# Antibody Fv substitutions at the surface of a BON domain

An exposed aspartate on a β-strand marks this site on a BON domain-containing protein from the Terrabacteria group. Hydrophobic side chains lie along the sheet beside it, and acidic residues sit on the neighboring helices. All structures here are modeled, and the effects on binding are estimates that no experiment has tested.

Target sequence: MPLEDKQTRRLVEREVAKHPIDSSLMTVAVINGVAYLGGRAGPLRGALGRGVDVKRELGLIAEAVSQLRGIQDVVNDVQLGL

Starting Fv: VH: QVQLQQPGAELVKPGASVKLSCKASGYTSKNQRSHWVKQRPGHGLEWIGEINLDTGETNYNEKIQKKATLTADKSSSTAFMQLSSLTSEDSAVYYCARYFPLTHTMVWGAGTTVTVSS VL: DILLTQSPAILSVSPGERVSFSCRASQSVYFLLHWYQQRTNGSPRLLIKYVNRLASGIPSRFSGSGSGTDFTLSINSVESEDIANYYCQQRNRNTMTFGSGTKLEIK

Co-folded model of the target and the binder:
């Protein structure tokens, strides 16, 4: 795994963590500047998850990731539900 | 809808240069990448290179003789390819393609037919 | 450098038949493999990106599969408008490569 892809993966993981969803079962890979978002995501428990549209948040994540330095494209293959 | 505009044809003499343009209509987004692809008559598709319109970063096909220099004008959303020292082997259709990461779309121009007469 | 070999060079089928196009990479391209259609006198048109994801506006009769070095494009019921050349394409960090192409003919 090239060092640049490894460093870019960390930036993607940090970006995912900023969003109000349960991303604990998501997977992140970066290959040749292409970010792959896989696994599963769901709502946060309790008040933090109230009113949050997880599908919409995943779209916002993909948009934000696509703007990161070193990312040329994003593949969003995350399934809804934990 | 985003469309790419390319001139339809260019007639040039051997040894000359030509500068091809590829303008995206209307819409501007960050991190657009413009690709250029050559297709000789009866042949497949050959990638020439790419340019990021925001940063100016370029990548070129290292397997072929460098004939192309890629530039861009970010404010007009226009990519340019200058082809130099033209020979009959450079007679081809030259496509531009533009990737828009925010919408995840790849748009192709109609191509410019370059004819090197001799 | 990565070489993409497409076989066969020409496929000739009847309308309604299922057809498959093969693309082999000389080394792994992971999931970074795409398919293009080019009709006579037309521009290339993206059909499938990242192995199996249909591009916007592409009919569901098109599908893709594979991984690593061996990839397949399929049309489950060929229509006359599918007459075209089909190219696989890969991109690594610094280069983009197109396959040799397969021409689809309808008899």
């Amino acid at each position: 795994m090239p060092l640049e892809d490894k460093q870019t993966r960390r930036l993607v993981e940090r970006e995912v963590a900023k969003h109000p969803i349960d991303s604990s079962l998501m997977t992140v890979a970066v290959i040749n500047g292409v970010a792959y978002l896989g696994g599963r995501a769901g709502p946060l428990r309790g008040a933090l998850g109230r009113g949050v549209d997880v599908k919409r948040e995943l779209g916002l994540i993909a948009e934000a990731v696509s703007q990161l330095r070193g990312i040329q494209d994003v593949v969003n293959d995350v399934q809804l539900g934990l | 809808q985003v469309q790419l505009q390319q001139p339809g044809a260019e007639l040039v003499k051997p040894g000359a240069s030509v500068k091809l343009s590829c303008k995206a209509s209307g819409y501007t987004s960050k991190n657009q990448r413009s690709h250029w692809v050559k297709q000789r008559p009866g042949h497949g598709l050959e990638w020439i290179g790419e340019i990021n319109l925001d940063t100016g970063e370029t990548n070129y096909n290292e397997k072929i003789q460098k004939k192309a220099t890629l530039t861009a004008d970010k404010s007009s959303s226009t990519a340019f390819m200058q082809l130099s020292s033209l020979t009959s082997e450079d007679s081809a259709v030259y496509y531009c393609a533009r990737y828009f990461p925010l919408t995840h779309t790849m748009v192709w121009g109609a191509g410019t037919t370059v004819t090197v007469s001799s | 450098d990565i070489l993409l070999t497409q076989s066969p060079a020409i496929l000739s089928v009847s309308p309604g038949e299922r057809v498959s196009f093969s693309c082999r990479a000389s080394q792994s391209v992971y999931f970074l493999l795409h398919w293009y259609q080019q009709r006579t006198n037309g521009s290339p048109r993206l059909l499938i990106k990242y192995v199996n994801r249909l591009a916007s506006g592409i009919p569901s009769r098109f599908s893709g599969s594979g991984s690593g070095t061996d990839f397949t494009l399929s049309i489950n019921s060929v229509e006359s408008e599918d007459i075209a050349n089909y190219y696989c394409q890969q991109r690594n960090r610094n280069t983009m490569t197109f396959g040799s192409g397969t021409k689809l003919e309808i008899k």

Residues are numbered sequentially along each chain. Initially, heavy Y99 and light Y50 both hydrogen-bond to that aspartate, target D73. Light CDR-L1 covers target I31, V34 and Y36, while light R53 pairs with target D77 and light R93 with target E4 and D5. Each mutant is made from and compared with the template, meaning the best design so far.

## 1. Heavy N31T and light R93N

Under heavy N31T and light R93N, predicted affinity moves sharply downward. Heavy N31, in CDR-H1, only grazes target S66 and Q67, whereas light R93, in CDR-L3, forms salt bridges with target E4 and D5. Losing that positive charge is a plausible cost, although the mutant cannot be placed reliably on the target.

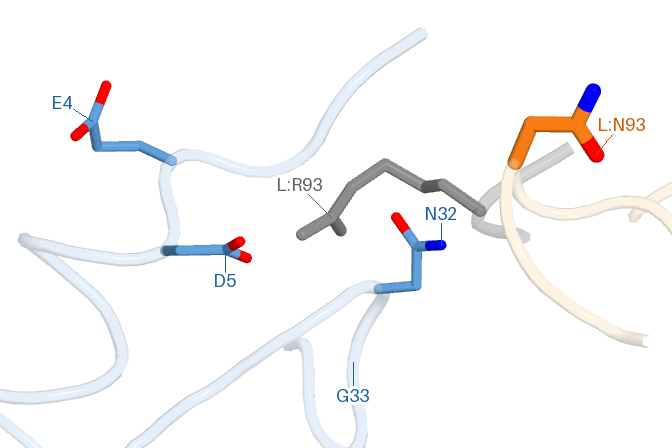
Light R93N near target E4, D5 and N32, with the old side chain gray, the new one orange and target residues blue. These views use one predicted model apiece and draw its polar contacts as dashes; some don't hold up in repeat predictions, and the text doesn't count them.

## 2. Heavy Y99K and light Y50I

Once heavy Y99K and light Y50I are introduced, binding is expected to decrease relative to the template. These substitutions, in CDR-H3 and CDR-L2, remove both hydroxyls that bond to target D73, along with the ring lying against target V34 and V75. The mutant's position is too uncertain to show whether lysine compensates.

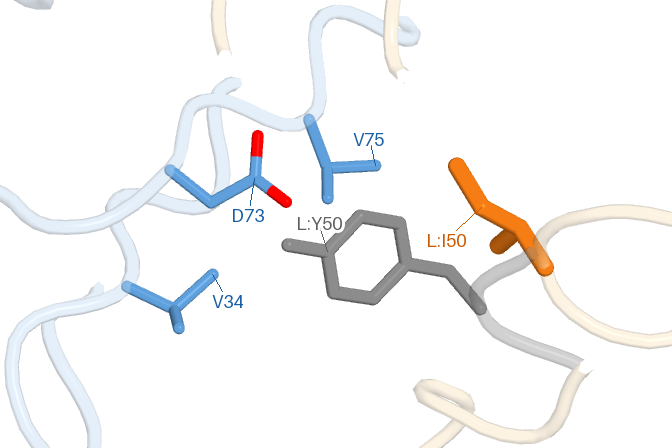
Light Y50I with target V34, D73 and V75.

## 3. Heavy H104S and light R93Y

Heavy H104S with light R93Y seems to hurt predicted binding. Heavy H104, in CDR-H3, has only marginal contact with target D73 and V74. Tyrosine at light 93 cannot supply the charge that target E4 and D5 attract, which may matter more, but no dependable binding geometry emerges.

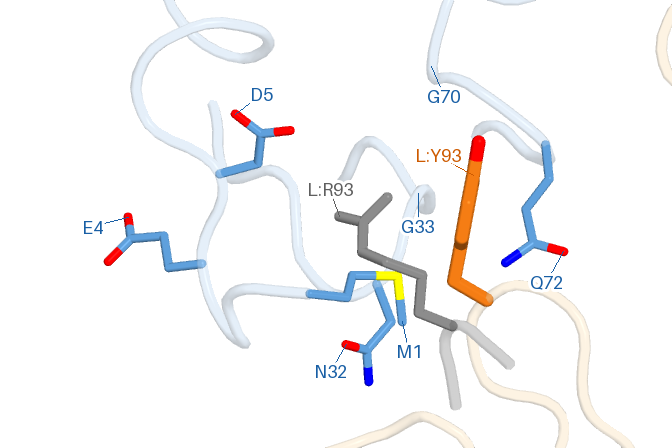
Light R93Y with target E4, D5 and N32.

## 4. Heavy Y99L and light L32N

Following heavy Y99L and light L32N, the complex shows improved binding in the model. Heavy L99 gives up the tyrosine's bond to target D73 and just reaches target Q72. Light N32 only brushes target I31, N32 and V34, which leucine covered, and light R91 loses its bond to target Q72.

Elsewhere, heavy L102 gains contact with target S66, and light Y30 with target Y36. Less hydrophobic bulk may let the loops settle differently, though the contacts alone do not explain the gain. Both substitutions enter the template.

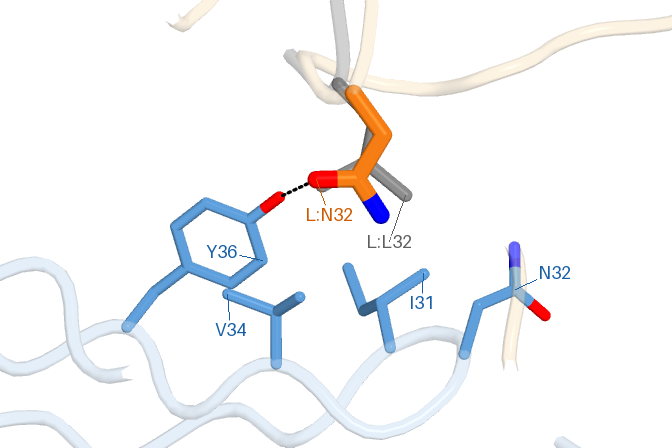
Light L32N with target I31, N32, V34 and Y36.

## 5. Light N32M and light R53H

The predicted effect of light N32M and R53H on binding is detrimental. Methionine rests against target V34, but light Y30 loses target Y36. In CDR-L2, histidine touches target V75 and exchanges arginine's salt bridge with target D77 for a hydrogen bond. Histidine is mostly uncharged at neutral pH, so the added packing may not repay the lost ion pair.

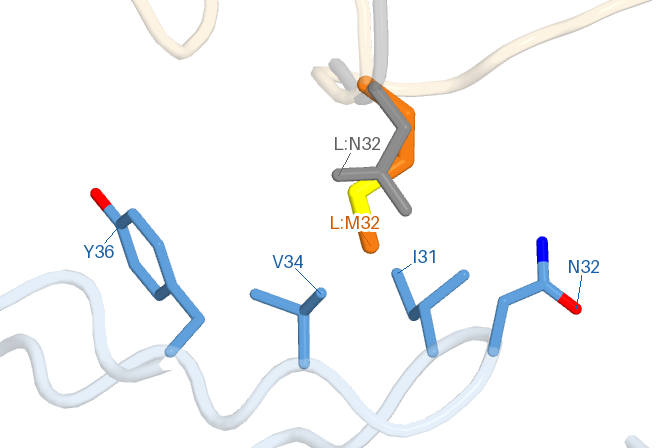
Light N32M with target I31, V34 and Y36.

## 6. Light N32I and light R93Y

Under light N32I and R93Y, modeled affinity moves steeply downward. Isoleucine puts a branched hydrophobic group where asparagine skims the sheet. Tyrosine replaces an arginine that holds target E4 and D5 and, in this template, the backbone of target G70. Either could be responsible, and the mutant's contacts remain unresolved.

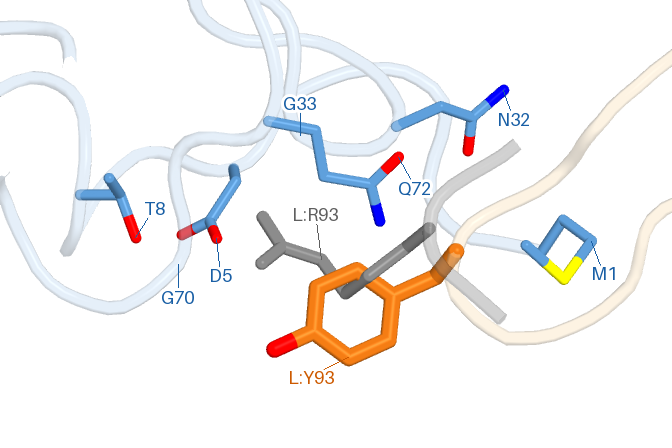
Light R93Y with target D5, N32 and G70.

## 7. Heavy P101R and light R91S

With heavy P101R and light R91S, binding is expected to fall far below that of the template. Both original residues lie loosely against target Q72, and the proline also approaches target S66 and D73. Proline may brace CDR-H3, and serine may be too short to reach from CDR-L3, but there is no trustworthy model of the complex to test either idea.

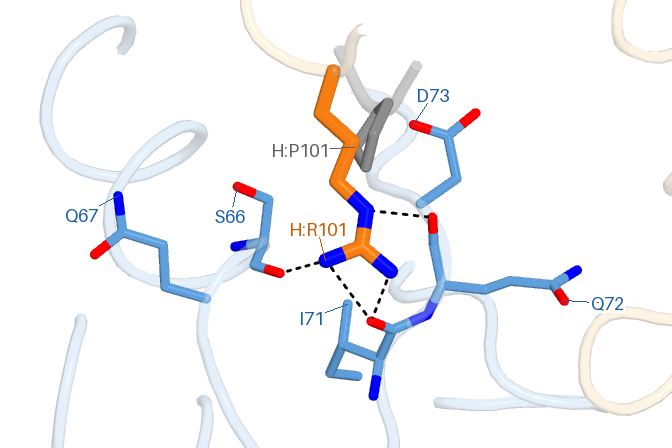
Heavy P101R with target S66, Q72 and D73.

## 8. Heavy R33Q and light N92Y

Heavy R33Q with light N92Y seems to hurt predicted binding severely. Heavy R33, in CDR-H1, sits at the fringe of target Q72. Light N92 lies against target N32 and bonds to target Q72 through its own backbone. A bulky ring could crowd this polar corner, although the mutant's placement is uncertain and the lost heavy-chain charge may also count.

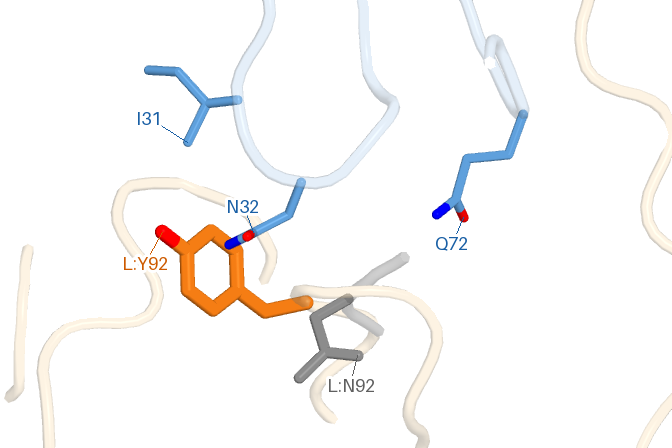
Light N92Y with target I31, N32 and Q72, the mutant overlaid on the earlier design's pose.

## 9. Heavy L102N and heavy H104T

Following heavy L102N and H104T, the complex shows improved predicted binding. At the tip of CDR-H3, asparagine keeps leucine's contacts with target A62 and S66 and its backbone bond to target D73. It gives up target V74 but adds a hydrogen bond to target E63, a suitable partner for an amide.

Threonine drops histidine's side-chain bonds to target D73 and V74, bonds to D73 through its backbone and stays against target V75. Heavy L99 now meets target D73, and light Y50 meets target Y36. The compact pair may seat the loop better between helix and strand, and both are carried forward.

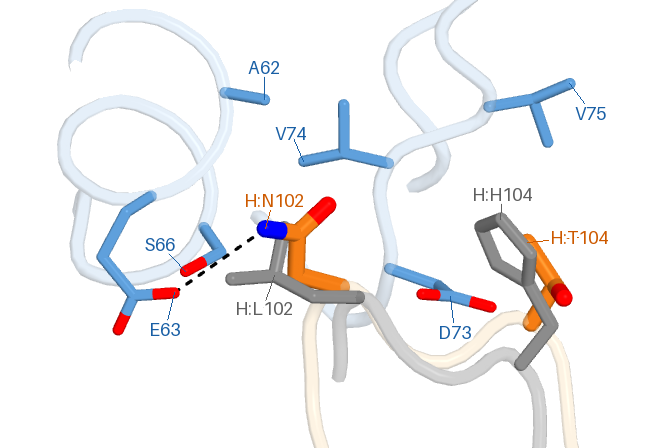
Heavy L102N and H104T with target A62, E63, S66, D73, V74 and V75.

## 10. Light F31L and light Y50M

The computed effect of light F31L and Y50M on binding is strongly detrimental. Both aromatic rings originally contact target Y36, and light Y50 also bonds to target D73. The Fv shifts, leaving leucine against target D77 and methionine along target V75, N76 and D77, while heavy N102 loses its bond to target E63. The rings may hold the Fv in register on the sheet.

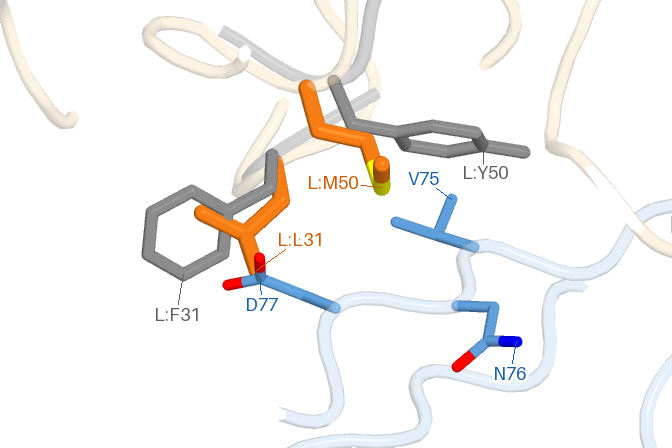
Light Y50M and F31L with target V75, N76 and D77, the old binder overlaid on the new pose.

## 11. Heavy N102L and light R93Y

Under heavy N102L and light R93Y, predicted affinity hardly moves. The restored leucine trades the bond to target E63 for packing against target E63 and V74. Tyrosine forfeits the salt bridges to target E4 and D5, but lies against target M1 and P2 and bonds to the M1 backbone, with light Y30 joining it there. These N-terminal contacts may offset the loss, so the arginine is not indispensable in every setting. The template is unchanged.

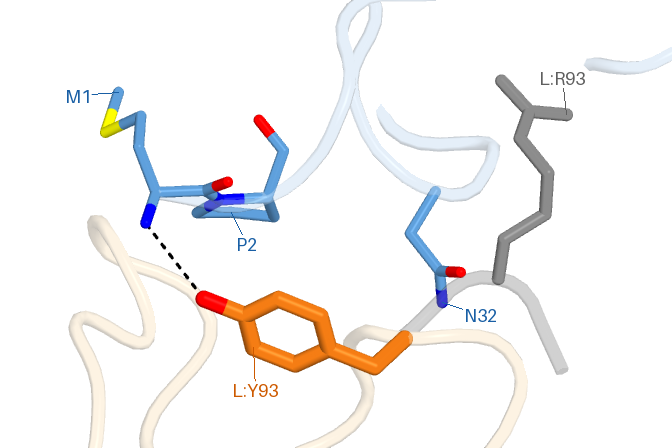
Light R93Y with target M1, P2 and N32, the old binder overlaid on the new pose.

## 12. Light Y50R and light R93Y

Once light Y50R and R93Y are combined, binding is expected to decrease greatly. Arginine at light 50 could in principle pair with target D73, but it probably covers target V34, Y36 and V75 less well than a ring. The charge facing target E4 and D5 is also removed, and the model settles on no credible arrangement.

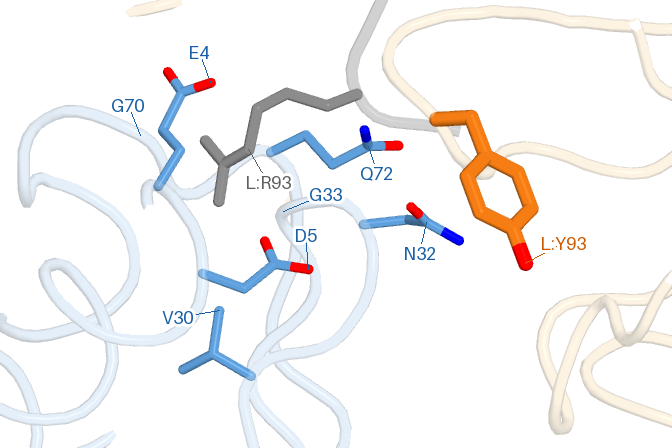
Light R93Y with target E4, D5, N32 and G70, the mutant overlaid on the earlier design's pose.

## 13. Heavy L99M and light N32F

Heavy L99M with light N32F seems to hurt modeled binding badly. Methionine only grazes target Q72, where leucine rests against both Q72 and D73. Phenylalanine covers target I31 and V34 but loses the bond from the light N32 backbone to target Y36. Heavy N102 and T104 both lose their backbone bonds to target D73, suggesting that local packing comes at the expense of CDR-H3 seating.

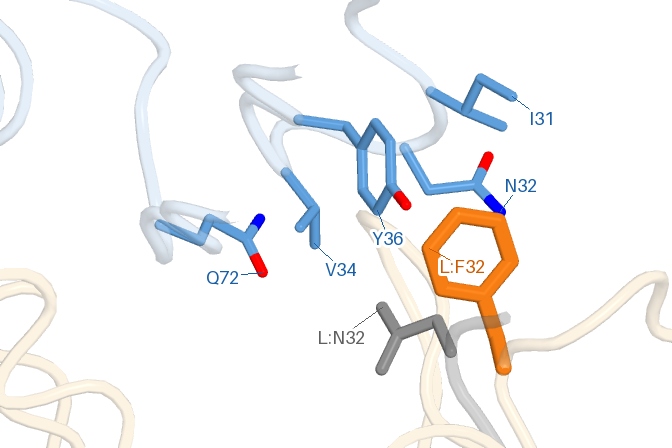
Light N32F with target I31, V34 and Y36.

## 14. Light R53H and light N92L

Following light R53H and N92L, the complex shows greatly impaired binding in the model. Histidine again reduces the salt bridge with target D77 to a hydrogen bond, while leucine keeps the contact with target N32. Light R91 gains a salt bridge to target D73, but heavy N102 and T104 lose their backbone bonds to it. The new ion pair apparently does not make up for these losses.

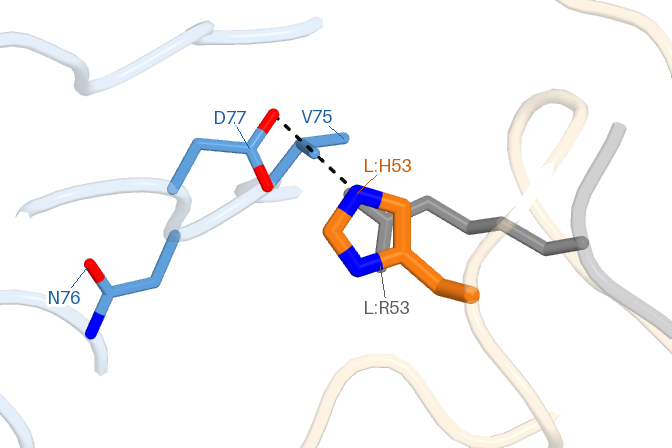
Light R53H with target V75, N76 and D77.

## 15. Heavy N102F and light R93I

The predicted effect of heavy N102F and light R93I on binding is unfavorable. Phenylalanine touches target E63 alone, without asparagine's bonds to E63 and D73. Isoleucine retains target N32 but has no way to pair with target E4 or D5. Both positions thus exchange polar bonds for limited packing, which probably explains the decline.

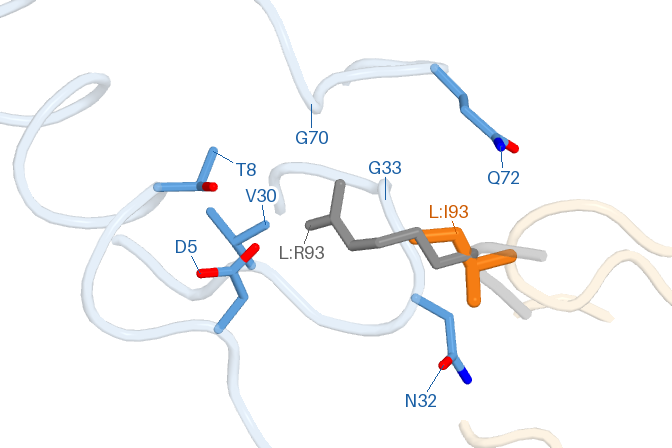
Light R93I with target D5, N32 and G70.

## 16. Light R53K and light R91K

Under light R53K and R91K, predicted affinity moves upward. Light K53 preserves the salt bridge with target D77, and light K91 the hydrogen bond to target Q72. Heavy K30 gains contact with target Q67 and the light R93 backbone bonds to target N32, while heavy L99 loses target Q72. Lysine's smaller head may fit more easily with the same charge, though the contacts offer little explanation. Both lysines join the template.

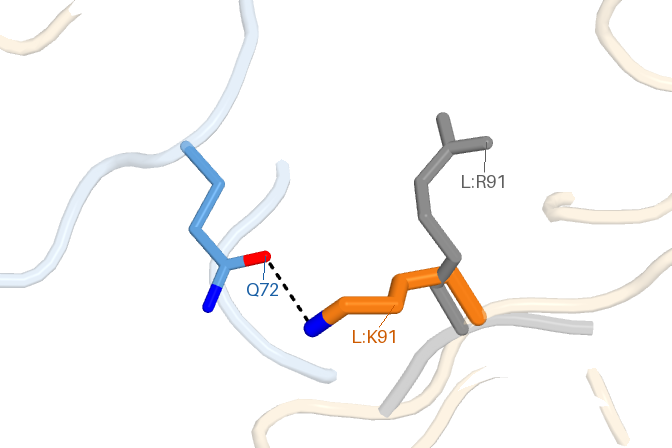
Light R91K with target Q72.

## 17. Heavy N31Q and heavy P101Y

With heavy N31Q and P101Y, binding is expected to drop well below that of the template. The longer glutamine loses asparagine's bond to the target S66 backbone. Tyrosine spreads over target E63, S66 and Q67, where proline touches only S66, but heavy K30, R33 and N102 lose contact with target Q67, Q72 and A62, respectively. The added bulk may displace its neighbors from the helix.

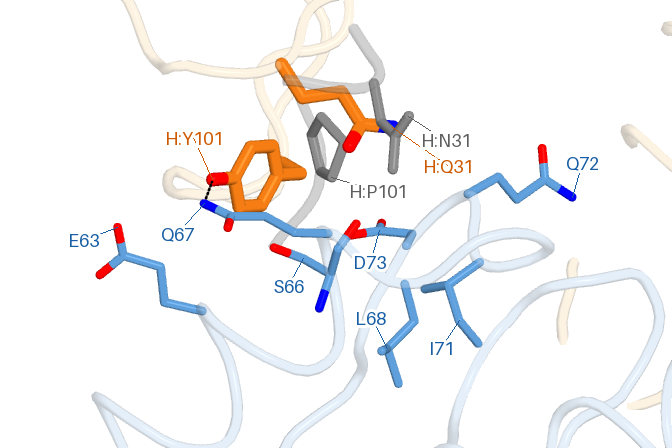
Heavy P101Y and N31Q with target E63, S66 and Q67.

## 18. Light F31W and light R93N

Light F31W with R93N seems to hurt predicted binding. Tryptophan meets target Y36 as phenylalanine does, gaining no new partner. Asparagine keeps the backbone bond to target N32 but loses the salt bridges to target E4 and D5 and the bonds to target G70 and Q72. That loss is the likelier cause, although the pair does not isolate it.

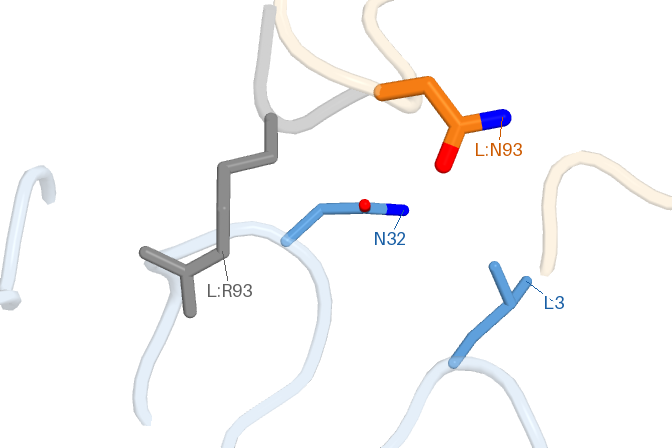
Light R93N with target L3 and N32, the old binder overlaid on the new pose.

## What the predictions favor

The best design overall is mutant 16, carrying heavy Y99L, L102N and H104T with light L32N, R53K and R91K. Its interface is modeled with confidence, and it is predicted to bind far better than the starting Fv.

Final Fv: VH: QVQLQQPGAELVKPGASVKLSCKASGYTSKNQRSHWVKQRPGHGLEWIGEINLDTGETNYNEKIQKKATLTADKSSSTAFMQLSSLTSEDSAVYYCARLFPNTTTMVWGAGTTVTVSS VL: DILLTQSPAILSVSPGERVSFSCRASQSVYFNLHWYQQRTNGSPRLLIKYVNKLASGIPSRFSGSGSGTDFTLSINSVESEDIANYYCQQKNRNTMTFGSGTKLEIK

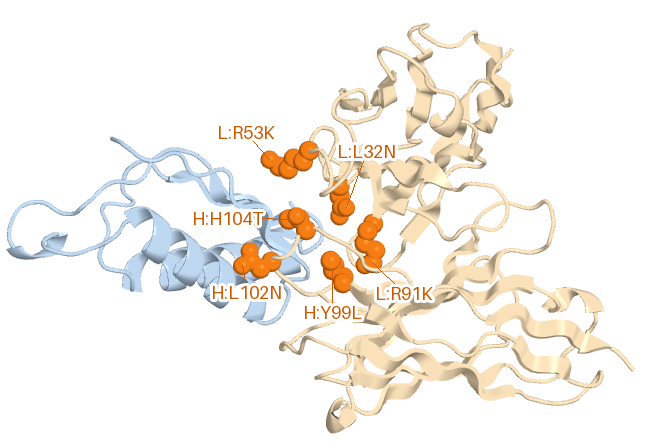
The whole final complex, with the target pale blue, the binder pale orange and side chains that differ from the start as orange spheres.

Because substitutions come in pairs, preferences at single positions are inferences. At the center, the predictions favor holding target D73 with the hydroxyl of light Y50 and the backbone of heavy N102 and T104. A compact CDR-H3 suits this arrangement, with leucine at heavy 99, proline at 101, an amide at 102 facing target E63, and threonine at 104 against target V75. The sheet around target I31, V34 and Y36 is best covered by aromatic rings at light 30, 31 and 50, with a small polar residue at light 32.

Around the rim, the predictions favor positive charge: lysine at light 53 for target D77, and arginine at light 93 for target E4 and D5. Lysine at light 91 suits target Q72, while asparagines at heavy 31 and light 92 suit target S66 and N32.

They disfavor replacing light Y50, putting histidine at light 53, adding hydrophobic bulk at light 32 or 92, and enlarging heavy 101. Removing the light 93 charge without compensating contacts is also disfavored, as is new packing that costs CDR-H3 its backbone bonds to target D73.